# A nanobody against an alphaproteobacterial cold-shock protein

Target cold-shock protein: MALGTVKWFSTTKGYGFIRPDEGARDIFVHITALRRSGLAGLVEGERVEFELTQDSEGKASATSLRLLASAPQDKGAPDPSGD

Starting nanobody, numbered sequentially along the chain: QVQLQESGGGSVQAGGSLTLSCAASGYTPYIIGMGWFRQAPGKENEGVAAIRLFDGATTYADSVKGRFTISRDNAKDTVYLRMNSLKPEDTAIYYCASEEPSPDGDPEFAYWGQGTQVTVSS

All structures and binding outcomes here are computed predictions, not measurements.

## I to P at position 32, P to G at position 103

These binder swaps reduce predicted binding, so the starting design remains the incumbent, the best so far. Its I32 in CDR1 rests on target Y15 and F28, while its P103 in CDR3 meets target F17 and makes a backbone hydrogen bond to target W8. The variant has no reliable pose, perhaps because both loops change shape.

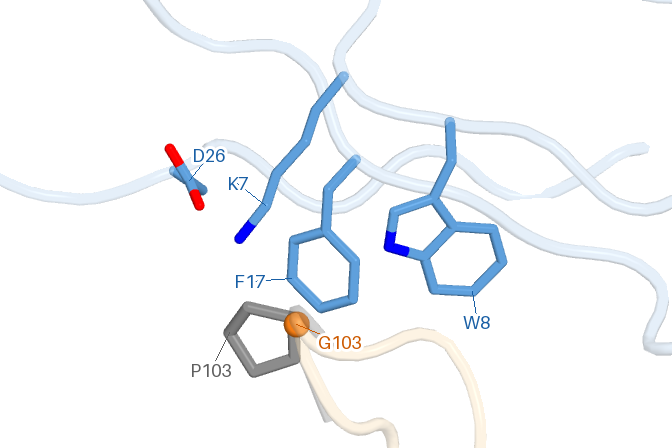
P to G at position 103 near target W8 and F17, with old side chains gray, new ones orange and target residues blue. The close-ups each come from a single predicted structure, whose polar contacts are dashed; the discussion ignores those that don't recur across predictions.

## F to Y at position 54, P to W at position 103

The calculation disfavors this variant. Binder F54 in CDR2 lies against target K13, G14 and I31. An added hydroxyl there, or a bulky ring at binder position 103, may fit poorly, but the pose is too uncertain to tell.

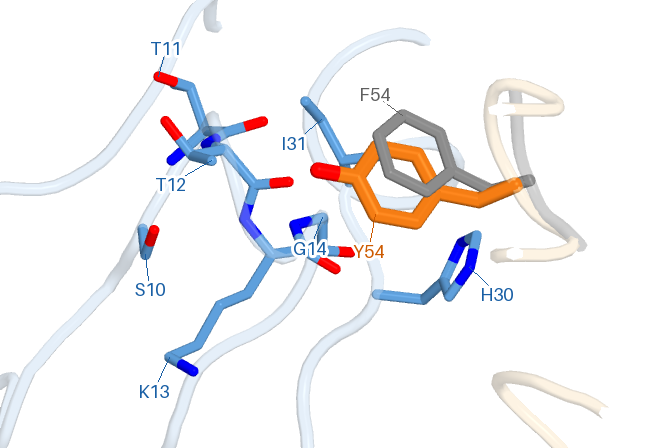
F to Y at position 54, overlaid on the incumbent's pose near target K13, G14 and I31.

## I to F at position 32, R to N at position 52

Predicted binding is reduced. The swaps enlarge the residue facing target Y15 and F28 and shorten a CDR2 arginine that reaches target K13 and the backbone of T12. No dependable pose emerges to separate their effects.

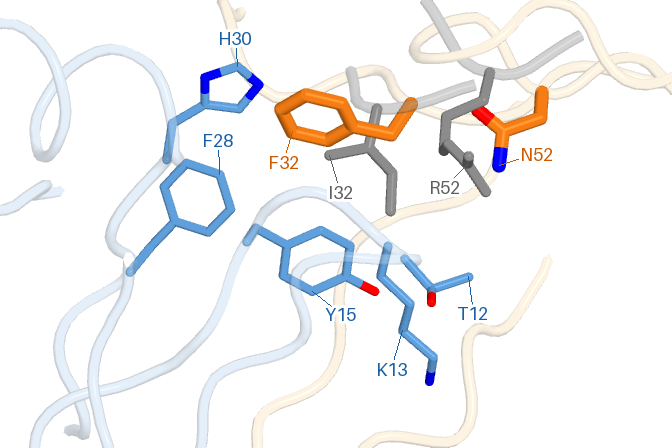
I to F at position 32 and R to N at position 52, near target T12, K13, Y15 and F28.

## F to W at position 54, G to R at position 105

Predicted binding is essentially unchanged, and neither swap is kept. Binder W54 hydrogen-bonds to the backbone of target T12 but leaves target K13. In CDR3, R105 leans on target W8, and D104 gains a salt bridge to target K7. The new contacts bring no evident net benefit.

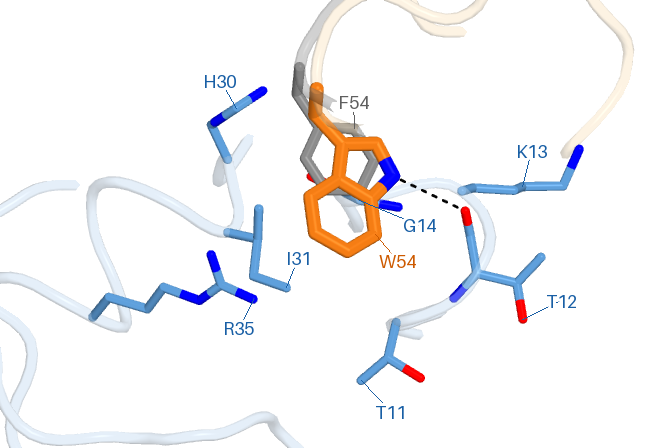
F to W at position 54, near target T12, G14 and I31.

## Y to E at position 30, E to S at position 100

This pair is disfavored by the calculation. It removes a CDR1 ring lying on target F28 and K59, along with a CDR3 salt bridge to that lysine. The variant cannot be placed reliably, possibly because glutamate is a poor partner for target F28.

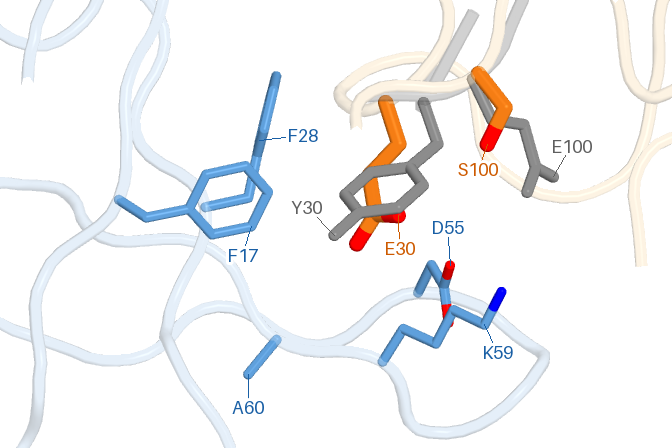
Y to E at position 30 and E to S at position 100, near target F28 and K59.

## Y to R at position 30, D to E at position 55

Predicted binding improves, and this variant becomes the incumbent. Binder R30 retains the packing on target F28 and K59 and adds a hydrogen bond to the backbone of target A60, as suits a long chain with a polar tip. Binder E55 in CDR2 only grazes target T12 and K13, where aspartate made no steady contact.

Elsewhere, binder P29 gains contact with target H30, while binder Q1 and R52 lose hydrogen bonds. Arginine seems the likelier contributor, but its effect is not isolated.

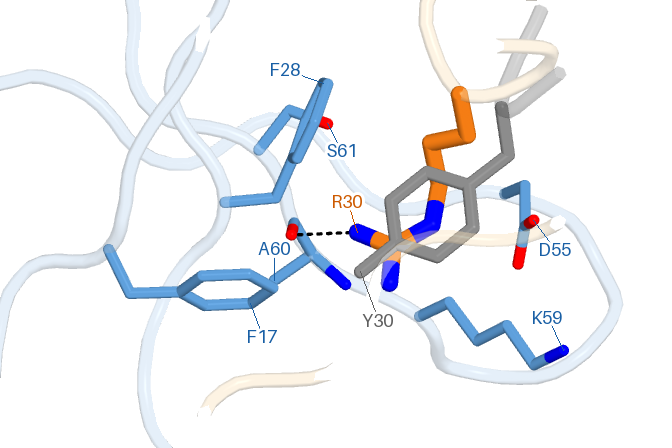
Y to R at position 30, near target F28, K59 and A60.

## F to W at position 54, S to H at position 102

The calculation favors the pair, and both swaps carry forward. Binder W54 extends to target H30 and the helical R35, and hydrogen-bonds to the backbone of target T11. In CDR3, H102 merely brushes target W8 and F17, as serine did. The broader indole may help, though its earlier neutral showing suggests that any benefit depends on the accompanying residues.

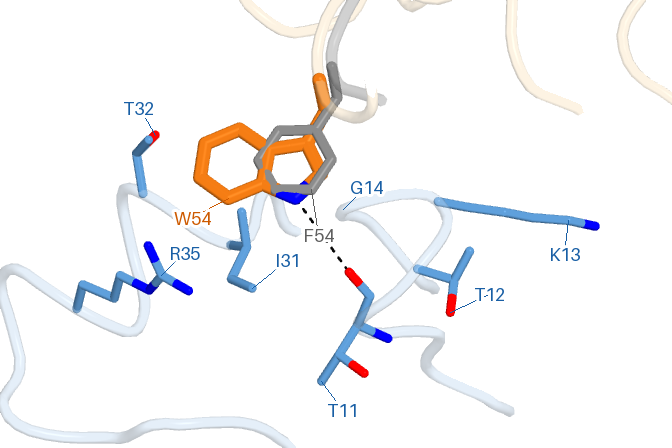
F to W at position 54, near target T11, I31 and R35.

## R to Y at position 30, W to F at position 54

Restoring these starting residues reduces predicted binding. Much of the packing survives, but the hydrogen bonds to the target backbone at A60 and T11 disappear, as does the contact between binder position 54 and target H30. At least one of the replaced residues appears to matter.

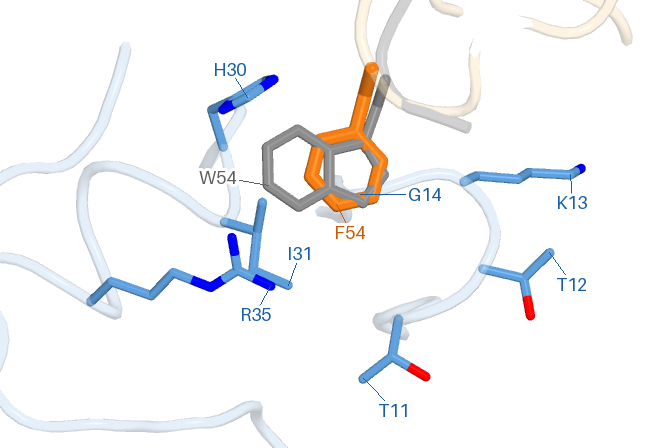
W to F at position 54, near target T11, H30 and I31.

## W to E at position 54, P to Y at position 103

Predicted binding falls sharply, and no trustworthy pose remains. Glutamate would offer charge where the indole covered nonpolar target I31, and tyrosine would loosen the binder backbone beside target W8. Either could contribute.

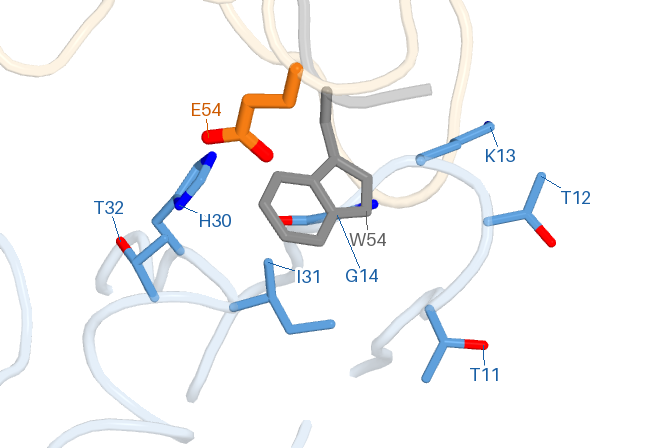
W to E at position 54, overlaid on the incumbent's pose near target G14, H30 and I31.

## T to Y at position 28

This CDR1 swap is disfavored by the calculation. Both residues only skim target D55, but neighboring binder P29 loses its contact with target H30. The larger ring may disturb the loop without finding a partner of its own.

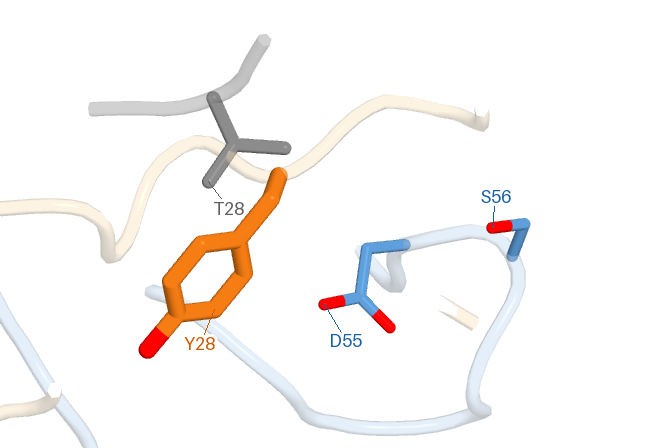
T to Y at position 28, near target D55 and S56.

## E to W at position 100

Predicted binding is improved, and W100 joins the incumbent. The binder trades its salt bridge with target K59 for packing against target E57, while binder I32 slips off target F28. Covering this target loop, or removing a negative charge near its E57, may be worth more than the ion pair.

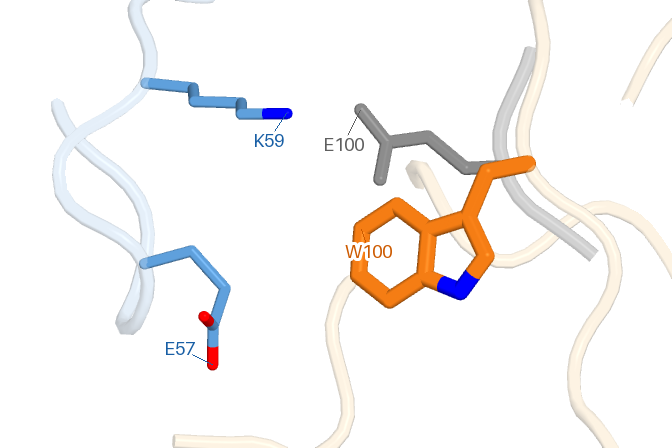
E to W at position 100, near target E57 and K59.

## P to S at position 101

The calculation strongly disfavors this single CDR3 swap. Binder P101 nestles against Y15, F17 and F28 on the target's strands, and with serine there is no convincing pose. Proline's rigid, nonpolar ring probably complements these aromatic faces as a small polar residue cannot.

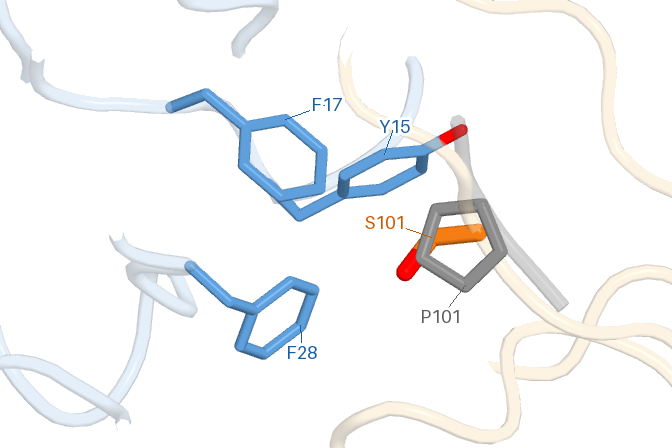
P to S at position 101, near target Y15, F17 and F28.

## R to Y at position 30, D to S at position 104

Predicted binding is greatly reduced. In the incumbent, R30 now forms a salt bridge with target D55, and D104 another with target K7. Both vanish, although binder Y30 keeps the packing and the hydrogen bond to target A60. Binder S104 scarcely reaches target W8. The lost charge pairs are a plausible cause, but their shares are unknown.

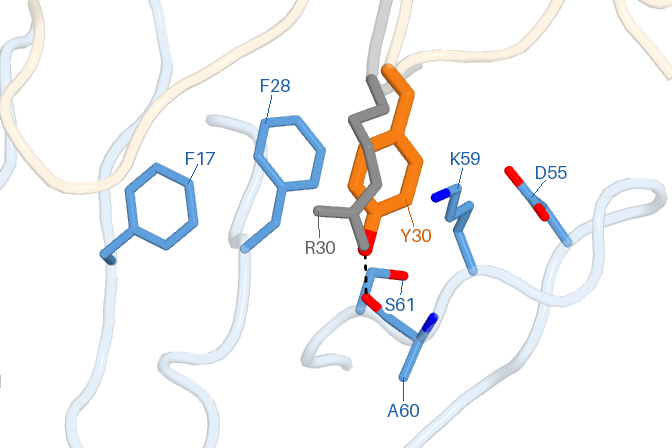
R to Y at position 30, near target F28, D55 and A60.

## G to Y at position 26, Y to R at position 111

Favored by the calculation, this variant becomes the incumbent. In CDR1, Y26 replaces glycine's backbone hydrogen bond to target S56 with packing, and hydrogen-bonds to target E57. In CDR3, R111 turns tyrosine's hydrogen bond and packing with target E57 into a salt bridge. Together these gains seem to outweigh the like charge of nearby target K59 and the loosened contacts of binder Q1 and V2.

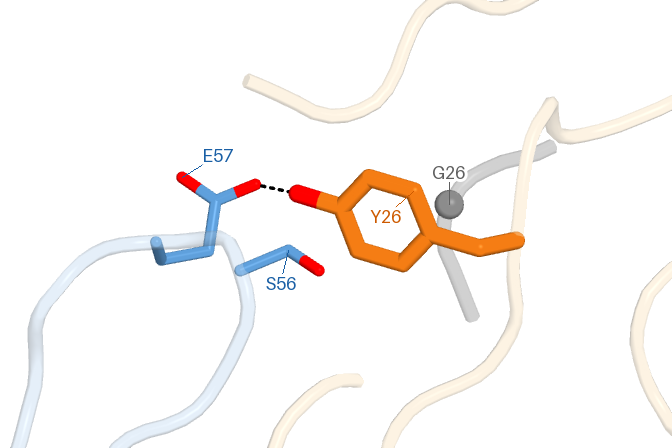
G to Y at position 26, near target S56 and E57.

## T to G at position 28

Removing this side chain reduces predicted binding. Only a glancing contact with target D55 is lost, which explains little. Since tyrosine also fares worse, threonine may help shape CDR1.

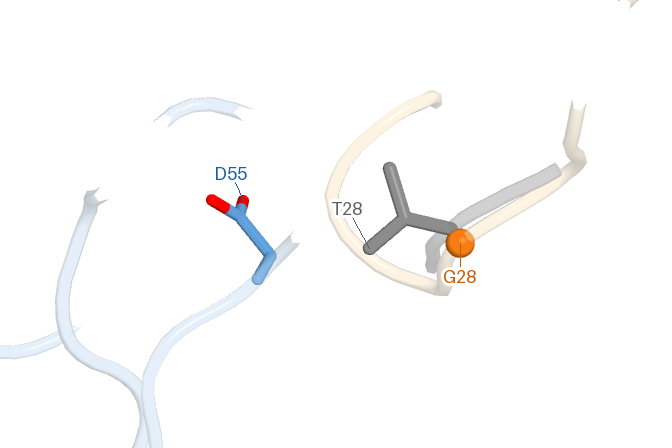
T to G at position 28, near target D55.

## G to H at position 105

The calculation shows no clear preference, so glycine stays. Neither residue holds a steady contact with the target, consistent with a tolerant spot in CDR3.

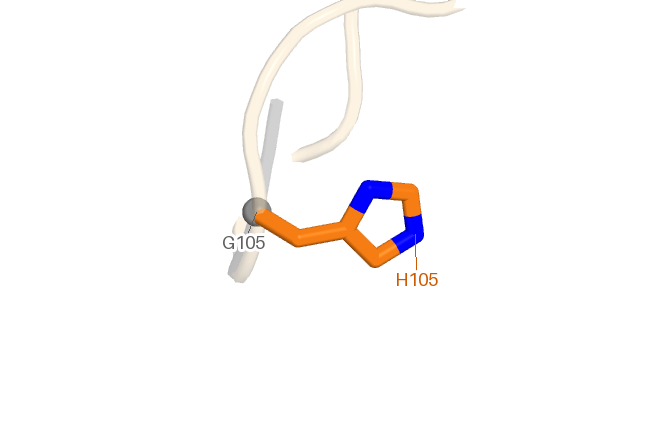
G to H at position 105, with no target residue close enough to draw.

## W to R at position 54, R to A at position 111

Predicted binding drops steeply. The incumbent's W54 covers target G14, H30, I31 and T32, while its R111 pairs with target E57. Disturbing two separate patches at once may be why the variant finds no reliable pose.

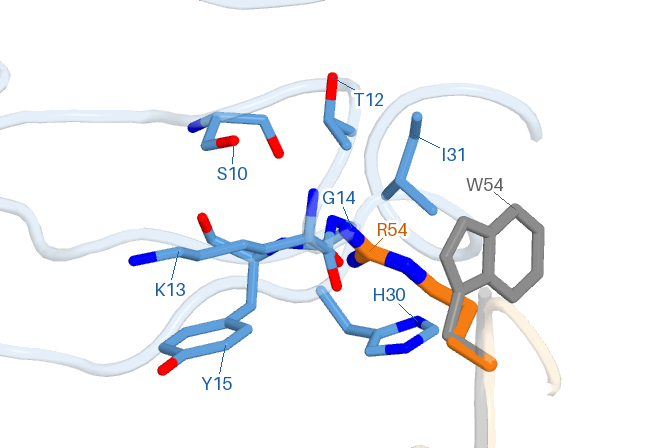
W to R at position 54, overlaid on the incumbent's pose near target G14, H30 and I31.

## R to W at position 30, R to Y at position 111

The variant is disfavored by the calculation. Binder W30 adds packing on target F17 and A60 but gives up arginine's salt bridge to target D55 and hydrogen bond to target S61. Binder Y111 loses the bridge to target E57, and binder Y26 and W100 also lose packing on that loop. Extra aromatic surface apparently fails to compensate.

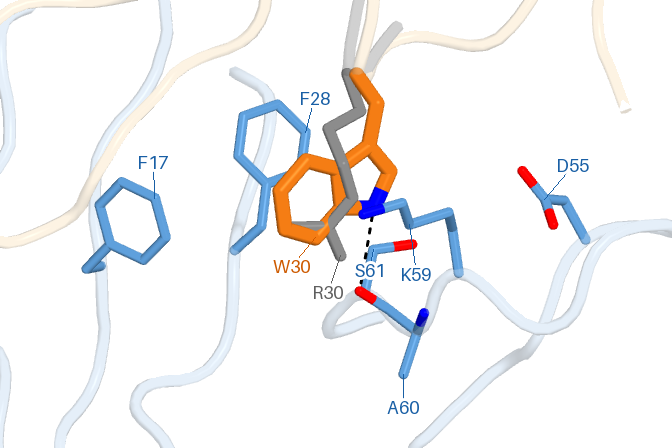
R to W at position 30, near target F17, D55 and S61.

## R to Y at position 30, P to Y at position 103

These swaps reduce predicted binding. Binder Y30 lacks arginine's polar links to target D55, A60 and S61. Binder Y103 still meets target F17, but its backbone hydrogen bond shifts from target W8 to K7, and binder D104 loses its salt bridge. Either site could account for the decline.

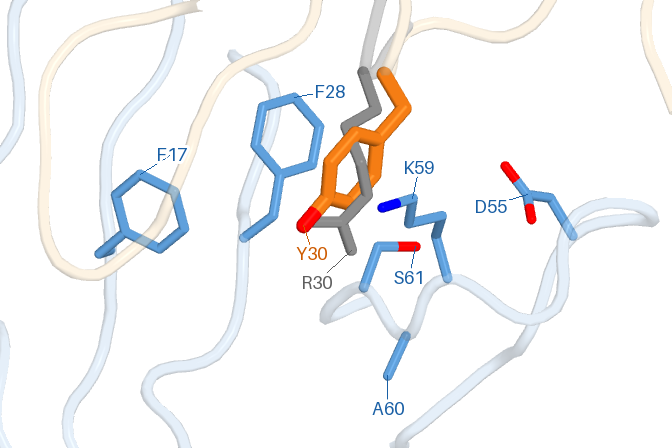
R to Y at position 30, near target D55, A60 and S61.

## The final design and what the target asks of a binder

The last incumbent is the best overall, with predicted binding far above the start. It carries the new residues Y26, R30, W54, E55, W100, H102 and R111, and its modelled interface is confident.

Final sequence: QVQLQESGGGSVQAGGSLTLSCAASYYTPRIIGMGWFRQAPGKENEGVAAIRLWEGATTYADSVKGRFTISRDNAKDTVYLRMNSLKPEDTAIYYCASEWPHPDGDPEFARWGQGTQVTVSS

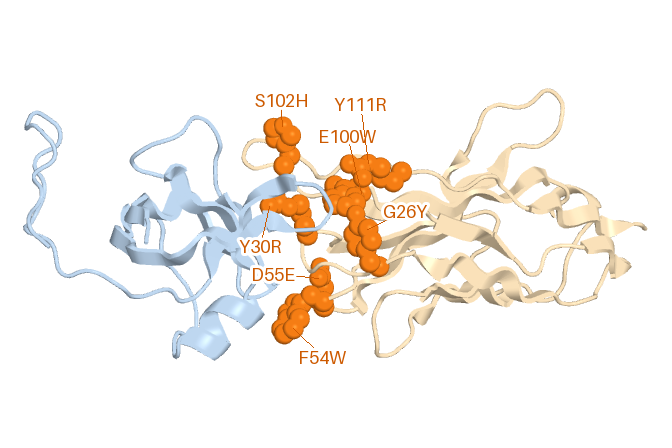
The final complex, with the target pale blue, the binder pale orange and the changed side chains as orange spheres.

The predictions favor compact, nonpolar binder residues over the target's aromatic strands: most clearly P101, with P103 and I32 supported only by paired swaps. They also favor a broad aromatic at binder position 54, beside target H30 and I31, and an arginine at binder position 30 that both packs and reaches target D55, though neither is tested alone.

Around target S56 and E57, the preferred binder residues are W100, beneficial as a single swap, and the pairing of aromatic Y26 with positive R111. An acidic binder residue at position 104 appears to suit target K7, and threonine is best kept at binder position 28.

The calculations argue against replacing the CDR3 prolines, and variants that put charge at binder position 54 or trade binder R30 for an aromatic all fare worse. Added bulk is favored only in some places, chiefly where it finds target surface to cover while the central packing stays intact.